Q: The target is a four helix bundle protein from Bacteria.
Target sequence: MENPNDEIRNPNQIRNSNDELRKVFDLEERTALFGERIIRLARSVPQTAITEPLVRQLVRAATSVGANYAEADDCDSKKDFRFKIGLCRRESRETKHWLRMLVAAHEASTDEARRLWQEAKELNLIFGKIRRSS
Starting minibinder: SRRELRRRFFRLTQQVQKEVIVERIFKKYKPSPKDAEIIRMIVQEIVDEMLEEFEARLAREDDDDDD

In silico complex, binder last:
């Protein structure tokens, strides 16, 4: 799946798959699923001197998105919320970078990495808008 | 209050999500005016359900571990 739009391809999917559409709107669940997909991608990559450091960074950045969102949801103040959302935004952007590096190092991952890159891009946009509007 | 702050930000988050996702659907799918209205109604129903569930979650948290 290249991005969230692949989950919502036509009106029948929207009408008949509210549970799947809801996962896209449930940002806590969406960011958790994003992290899980990244972990599955990471497990598929052979461990070499080149790929191991990239996979480590990719997993850290991607799973931090959901972790920081959970903290934002549980915020103590406006300032705390904005700070945690800012981290979500930055980690989403950083994840895009590591996905690009992973494709350069392991081309077999290209299709799934491209789909996850699109998801990271949209998450980055969403968190950017949330922060500006908060 | 902290509960009101979290509620406000959750609503803000859902509004942003609604805007971004609906826009992507409309640009990619280019629905007829009739289908666009149906999509908006379904999306709003989902958002409303999520707001209700968020309120239930806040109520449970107050009973166990106050934030």
């Amino acid at each position: 799946m290249e991005n969230p739009n692949d989950e919502i391809r036509n009106p029948n999917q929207i009408r008949n798959s509210n549970d799947e559409l809801r996962k896209v709107f449930d940002l806590e669940e969406r960011t958790a699923l994003f992290g899980e997909r990244i972990i599955r991608l990471a497990r598929s990559v052979p461990q070499t001197a080149i790929t191991e450091p990239l996979v480590r960074q990719l997993v850290r950045a991607a799973t931090s998105v959901g972790a920081n969102y959970a903290e934002a949801d549980d915020c103590d103040s406006k300032k705390d919320f904005r700070f945690k959302i800012g981290l979500c935004r930055r980690e989403s952007r950083e994840t895009k970078h590591w996905l690009r590096m992973l494709v350069a190092a392991h081309e077999a991952s290209t299709d799934e990495a491209r789909r996850l890159w699109q998801e990271a891009k949209e998450l980055n946009l969403i968190f950017g808008k949330i922060r500006r509007s908060s | 209050s902290r509960r009101e702050l979290r509620r406000r930000f959750f609503r803000l988050t859902q509004q942003v999500q609604k805007e971004v996702i609906v826009e992507r659907i409309f640009k990619k799918y280019k629905p007829s005016p009739k289908d666009a209205e149906i999509i908006r109604m379904i999306v709003q129903e989902i958002v409303d359900e999520m707001l209700e569930e968020f309120e239930a979650r806040l109520a449970r948290e107050d009973d166990d571990d106050d934030d």
Everything said here about binding, structures and outcomes alike, comes from computed predictions and not from measurements. The first variant has L to R at position 5 and M to E at position 50. How does it compare with the starting design?

A: Predicted binding is much weaker, so the starting design remains the running best. L5, on the binder's first helix, packs against S77 in a target loop; R5 instead hydrogen-bonds to the backbone of target D76 and packs on that residue. Nearby, binder R6 loses its salt bridge with target D74. On the second helix, M50 packs on target R22, F25 and D26, while E50 keeps F25 and forms a salt bridge with R22. A likely reason is that a charged side chain suits the space beside F25 less well than methionine does, but the two substitutions can't be separated here.

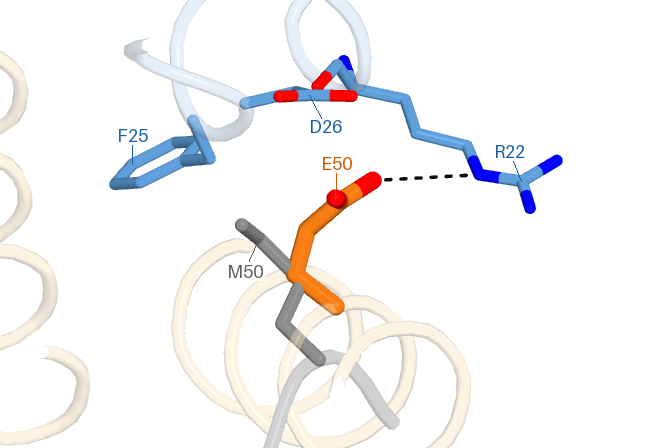
Close-up of M50E on the binder, old side chain gray and new one orange, with target residues R22, F25 and D26 in blue. Each close-up shows one of several predicted models, with close polar atoms joined by dashes; the description keeps to bonds found in a majority of the models.

Q: Next, R to Y at position 2 and I to W at position 46. What does that pair do?

A: Predicted affinity decreases, and the pair is dropped. R2 sits at the start of the first helix, where it makes salt bridges with target D74 and D76 and hydrogen bonds to the backbone of D74 and C75. Y2 keeps only a hydrogen bond to D74 and some packing on D76. W46, on the second helix, holds I46's contacts with target L21, R22 and F25 and adds I14. So the larger side chain gains contact without a predicted benefit. One plausible reason is the loss of positive charge beside two aspartates, though either substitution could be responsible.

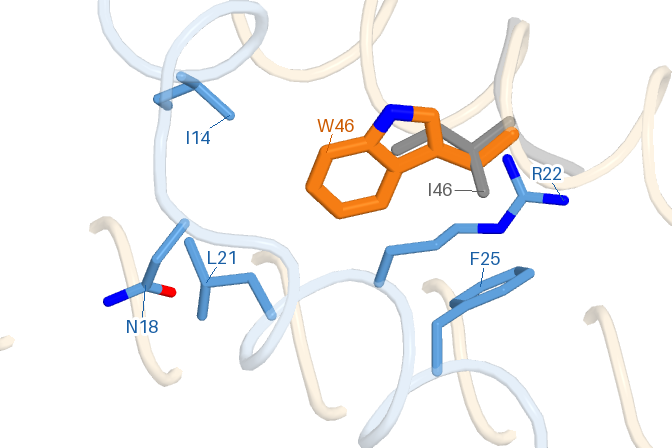
Close-up of I46W on the binder, with target residues I14, N18, L21, R22 and F25.

Q: Then I to K at position 38 together with V to L at position 43?

A: The modelled interaction is about as strong as before, so the running best stays put. Position 38 has no steady target contact with either side chain. At position 43, valine and leucine both pack on target F25. The variant also gains a salt bridge between binder E23 and target K129, with no visible payoff. The likely reading is that one apolar side chain replaces another at 43, while 38 lies away from the target.

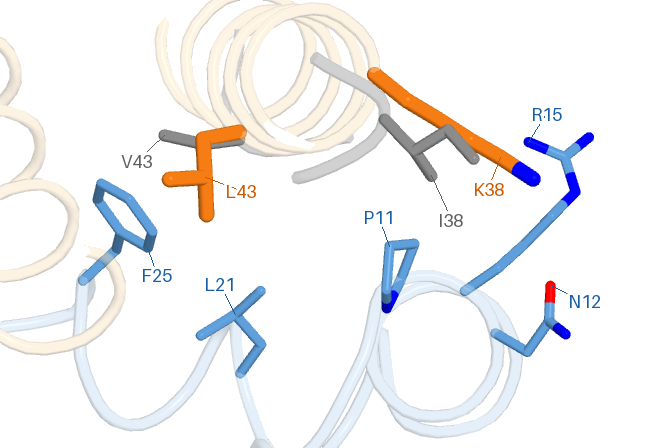
Close-up of V43L and I38K on the binder, with target residues P11, N12, R15, L21 and F25.

Q: What about R to A at position 2 with Y to F at position 29?

A: Predicted binding is weaker, and neither substitution is kept. A2 can only pack on target D76; the salt bridges and backbone hydrogen bonds of R2 are gone. Binder R6 also loses its salt bridge with target D73, and binder F9 gives up C75 and S134 while picking up S77. Position 29 has no steady target contact before or after. The lost polar contacts at the start of the helix may contribute, but the pairing leaves the cause open.

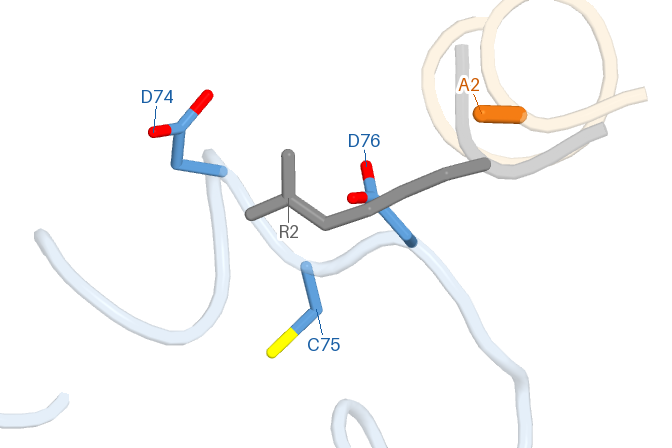
Close-up of R2A on the binder, with target residues D74, C75 and D76.

Q: Now V to I at position 43 and F to Y at position 54. Where does that land?

A: Predicted affinity increases, and both substitutions are carried forward in a new running best. I43 packs on target F25, just as V43 does. The clearer change is at 54, on the second helix: F54 makes only marginal contact with target D73, whereas Y54 packs on it and hydrogen-bonds to it. Binder R57 also adds a salt bridge with target E28 to the one it has with D73. Tyrosine's hydroxyl probably suits an acidic neighbour better than phenylalanine's wholly apolar ring, though the share due to I43 is unknown.

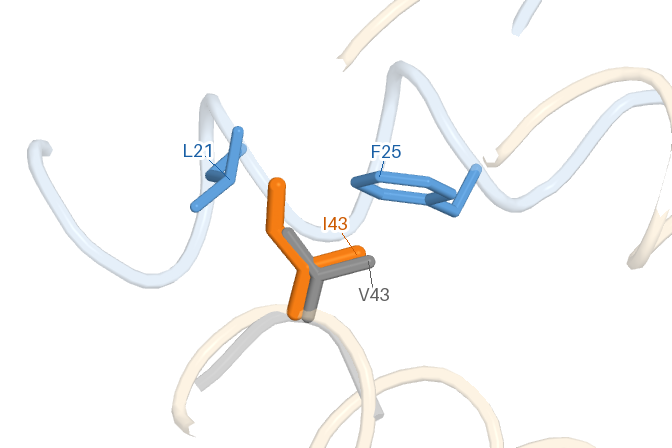
Close-up of V43I on the binder, with target residues L21 and F25.

Q: Against that design, what does I to R at position 38 do on its own?

A: Predicted binding is essentially unchanged, and I38 stays. Neither isoleucine nor arginine has a steady target contact here, so a change in charge has little at the interface to act on. That agrees with the earlier lysine at this position.

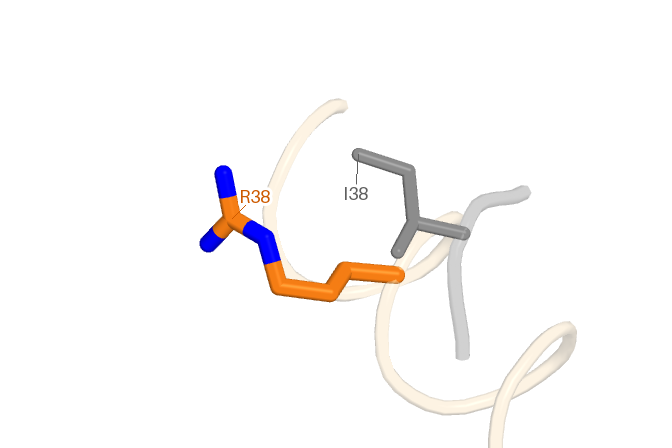
Close-up of I38R on the binder, with no target residue close enough to be drawn.

Q: And K to Q at position 18 with R to Y at position 57?

A: The modelled interaction holds level, so the running best is kept. K18 only grazes target F25, and Q18 has no steady contact. At 57 the change looks bigger: R57 forms salt bridges with target E28 and D73, while Y57 has just a slight contact with D73. Losing both salt bridges without a predicted penalty suggests that they add little, perhaps because charged groups like these also interact well with water.

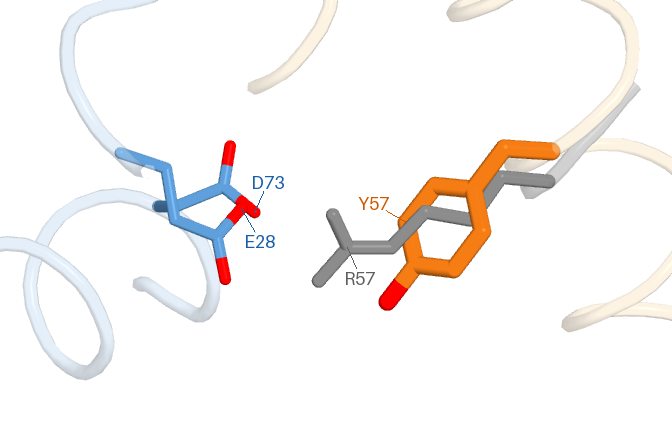
Close-up of R57Y on the binder, with target residues E28 and D73.

Q: Consider L to R at position 5 again, now with I to L at position 43.

A: Predicted affinity decreases sharply, and the variant is set aside. L43 still packs on target F25, as I43 does. R5 leaves S77 and packs on D76, and the surroundings shift too: binder R2 loses its hydrogen bond to the backbone of C75, and binder F9 trades C75 and S134 for S77. Arginine is long and charged, so it may disturb the neighbouring contacts that leucine leaves in place. That is an inference, since position 43 changes as well.

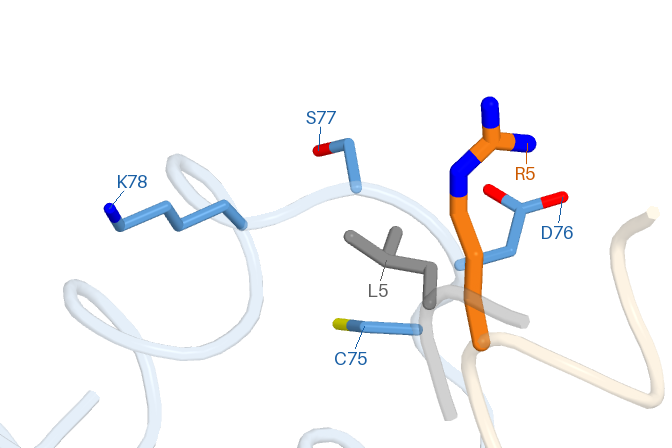
Close-up of L5R on the binder, with target residues C75, D76, S77 and K78.

Q: How does R to H at position 2 with R to E at position 57 fare?

A: Weaker predicted binding, so both arginines remain. H2 keeps hydrogen bonds to target D74 and to the backbone of C75 but has no salt bridges. E57 has no steady contact, where R57 pairs with target E28 and D73. The simplest explanation is charge: glutamate is negative in a neighbourhood that is already acidic. Which of the two substitutions matters more is not resolved.

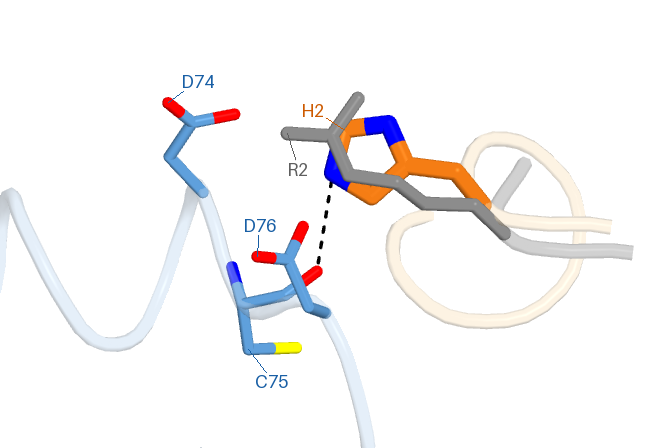
Close-up of R2H on the binder, with target residues D74, C75 and D76.

Q: L to R at position 5 could also be paired with E to L at position 53. What then?

A: Predicted affinity decreases, and the running best is unchanged. R5 again swaps packing on target S77 for a hydrogen bond to the backbone of D76, while binder R6 loses its salt bridge with D74 and binder F9 its contact with C75. On the second helix, E53 forms a salt bridge with target R22, and L53 has no steady contact. An apolar side chain can't replace that charge pairing, which may add to the loss.

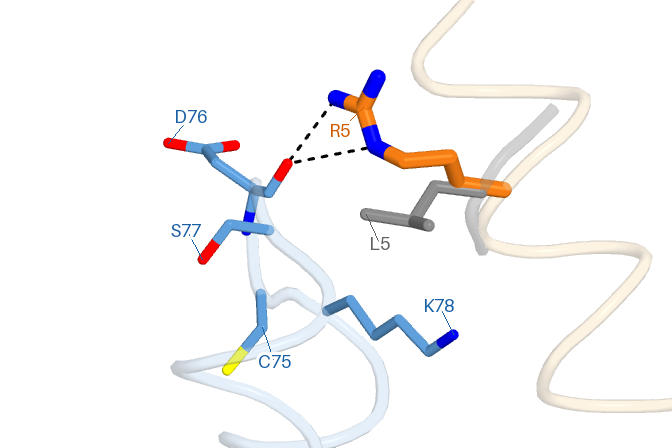
Close-up of L5R on the binder, with target residues C75, D76, S77 and K78.

Q: What follows from F to M at position 10 and V to K at position 47?

A: The modelled interaction gets weaker, and the pair is not adopted. F10 and M10 both make only slight contact with the target, around Y69. V47 and K47 both pack on target F25. Elsewhere, binder V20 loses L125 and binder R24 loses its packing on E122. The contacts give no decisive explanation; lysine's charge beside an aromatic, apolar neighbour is one possibility.

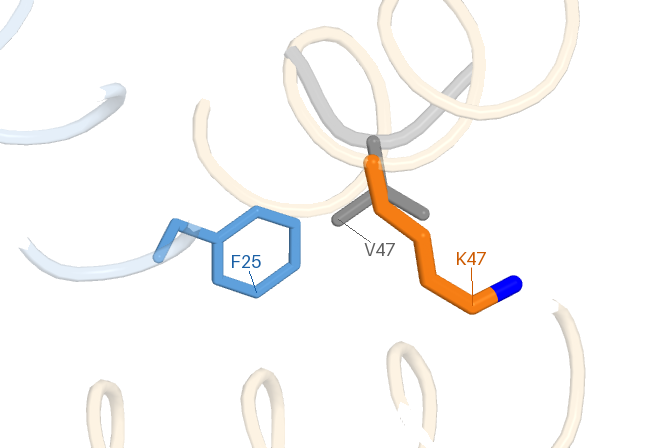
Close-up of V47K, with the old binder laid onto the new pose and target residue F25 drawn.

Q: Try R to K at position 2 with R to H at position 57.

A: Predicted binding barely moves, so the running best stands. K2 retains the salt bridges with target D74 and D76 and packs on D74, but loses the backbone hydrogen bonds. H57 has no steady contact in place of R57's two salt bridges. Lysine keeps the positive charge at position 2, which may be why the change is tolerated. At 57, the result matches the tyrosine variant: the salt bridges again seem dispensable.

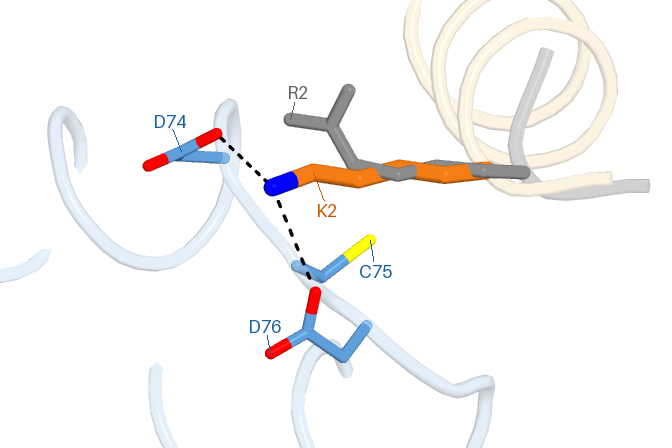
Close-up of R2K on the binder, with target residues D74, C75 and D76.

Q: L to F at position 12 and R to K at position 24 come next. Better or worse?

A: Worse: predicted affinity decreases, and L12 and R24 are retained. F12 packs on target S133 and S134 exactly as L12 does. K24 keeps the salt bridge with target E122 but not the packing on it. Binder V16 also loses I126, and V20 loses E122 and L125. Phenylalanine's bulk may push the first helix slightly out of place, but the contacts don't prove it.

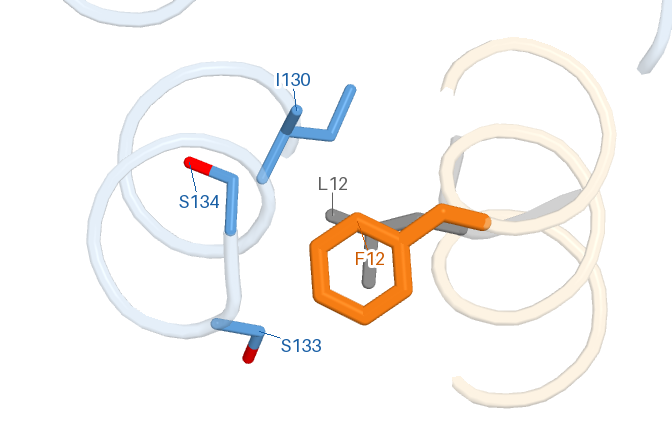
Close-up of L12F on the binder, with target residues I130, S133 and S134.

Q: And D to A at position 35, alone?

A: No real change in predicted affinity, so D35 remains. Neither side chain has a steady target contact. Binder I46 gains packing on target N18, with no predicted gain to show for it. Removing a charge that faces no target partner would be expected to matter little.

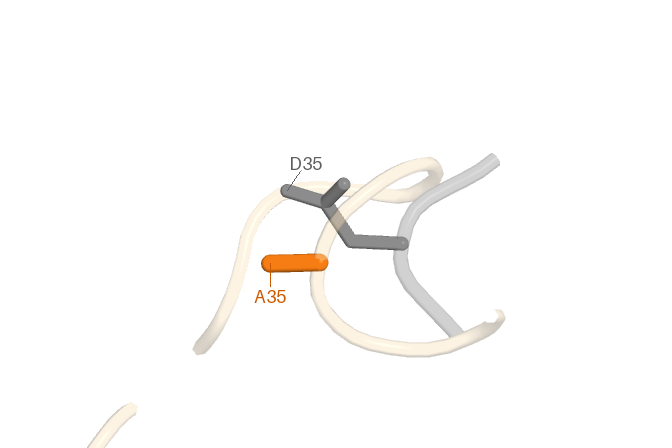
Close-up of D35A on the binder, with no target residue close enough to be drawn.

Q: What does R to I at position 2 do when nothing else changes?

A: Predicted binding is about as strong as before, and R2 is kept. This is surprising from the contacts: I2 only brushes target C75 and D76, while R2 has two salt bridges and two backbone hydrogen bonds. Those interactions look worth less than their number suggests. This also makes it less certain that position 2 explains the weaker variants in which it changes alongside another residue.

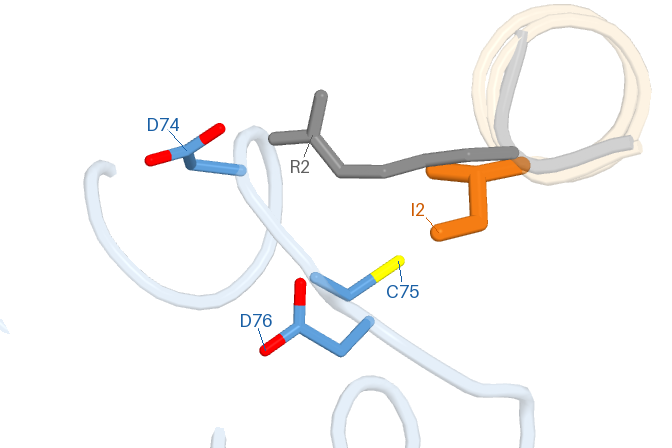
Close-up of R2I on the binder, with target residues D74, C75 and D76.

Q: Now L to M at position 5 and Y to F at position 54.

A: Predicted binding is much weaker, and the variant is rejected. M5 leaves target S77 to pack on D76 and K78. Binder R2 loses its hydrogen bond to the backbone of C75, and F9 again gives up C75 and S134 for S77. F54 loses the hydrogen bond to target D73 and is left with slight contact. The missing hydroxyl is a reasonable partial cause, but the shift around position 5 could matter as much.

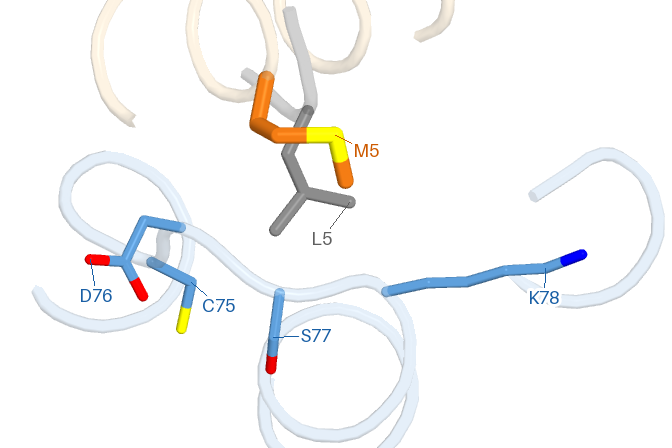
Close-up of L5M on the binder, with target residues C75, D76, S77 and K78.

Q: Q to L at position 17, by itself?

A: Predicted affinity increases, and L17 joins the running best. Q17, in the middle of the first helix, packs on target F25, L27 and I126 and hydrogen-bonds to the backbone of F25. L17 loses that hydrogen bond but packs on the same three residues. An apolar side chain probably suits these apolar neighbours better. Binder L12 gains I130, while V16 loses I126 and V20 loses E122 and L125, so those last contacts can't be essential to a good prediction.

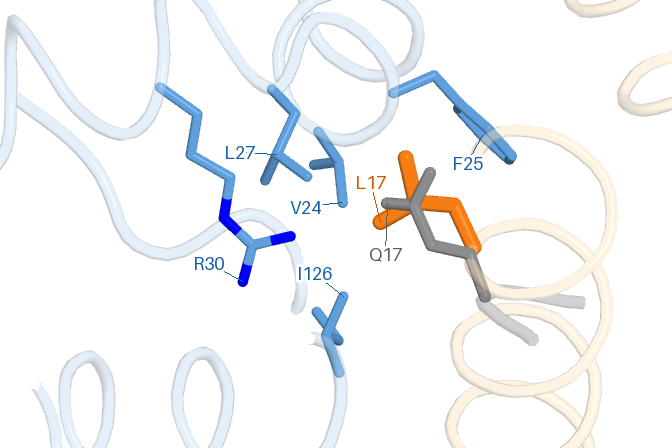
Close-up of Q17L on the binder, with target residues V24, F25, L27, R30 and I126.

Q: Next, Y to I at position 29 and A to L at position 36.

A: The modelled interaction becomes far weaker, and the running best holds. The prediction no longer settles on a reliable placement for this variant, so its contacts can't be interpreted. Neither Y29 nor A36 has a steady target contact beforehand. The cause may therefore lie in the binder's own fold, near where its two helices connect, but that remains a guess.

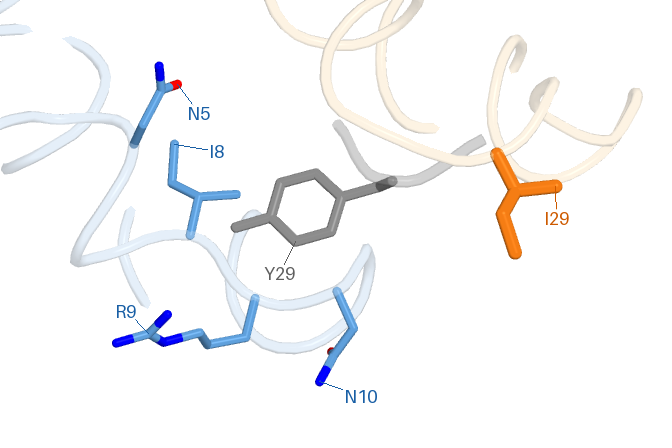
Close-up of Y29I, with the variant laid onto the earlier design's pose and target residues N5, I8, R9 and N10 drawn.

Q: What if position 17 goes from L to Q while position 50 goes from M to R?

A: Predicted binding is weaker, so L17 and M50 stay. Q17 regains the hydrogen bond to the backbone of target F25 and keeps the packing on F25, L27 and I126. R50 forms a salt bridge with target D26 but gives up M50's packing on R22 and F25. Both positions exchange apolar character for polarity, which probably suits this surface less well. The result fits the gain seen with L17 alone, though R50 may share the blame.

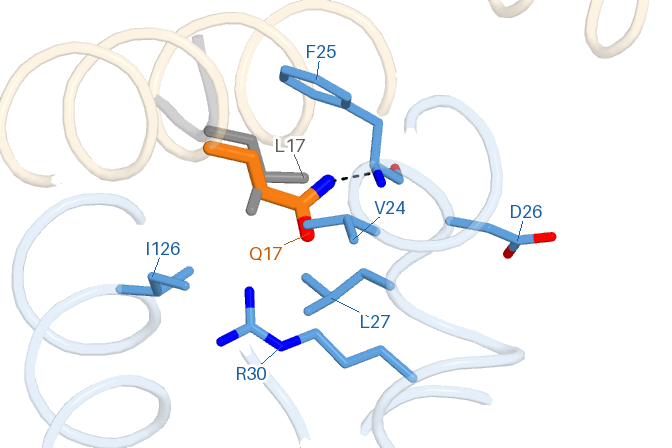
Close-up of L17Q on the binder, with target residues V24, F25, D26, L27, R30 and I126.

Q: Which design is best overall, and what does this target want from a binder?

A: The best is the design with I43, Y54 and L17, whose predicted affinity is far higher than the starting design's.
Final design: SRRELRRRFFRLTQQVLKEVIVERIFKKYKPSPKDAEIIRMIIQEIVDEMLEEYEARLAREDDDDDD

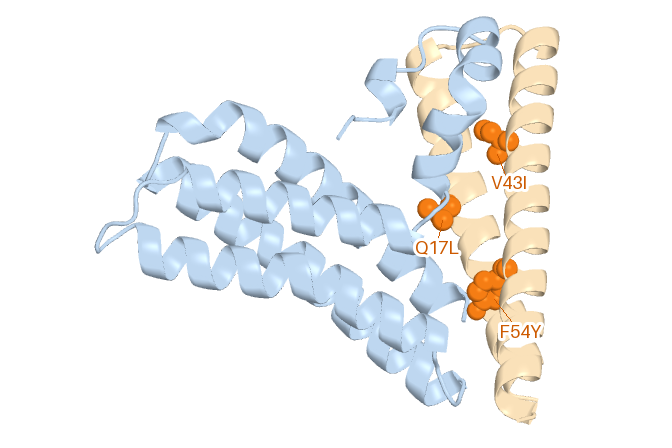
The whole final complex, target pale blue and binder pale orange, with the side chains that differ from the start as orange spheres.

The predictions favor an apolar core around target F25. Binder L17, I21, I43, I46, V47 and M50 all pack there. Position 17 gives the clearest lesson, since leucine improves on glutamine in isolation. Position 43 accepts valine, isoleucine or leucine with similar contacts. Charge at 47 or 50 appears only in weaker variants, always with a second substitution, so avoiding it is sensible but not proven. Tryptophan at 46 likewise shows no benefit.

At the other end of the site, L5 and F9 sit against the loop around target C75 and S77. Leucine is the safest choice at 5: every arginine or methionine variant is predicted to be weaker, though never tested alone. Y54 is favored for its hydrogen bond to target D73, with the same caution about paired changes.

Charge needs a lighter touch. The target's acidic patch, D73, D74 and D76, makes positive or neutral side chains more sensible than negative ones nearby, yet R2 and R57 can be replaced in some variants with little predicted loss. E53 pairs with target R22 and is best left alone. Positions 35 and 38, away from the target, offer little to gain, while the pair at 29 and 36 shows that residues without target contact can still matter.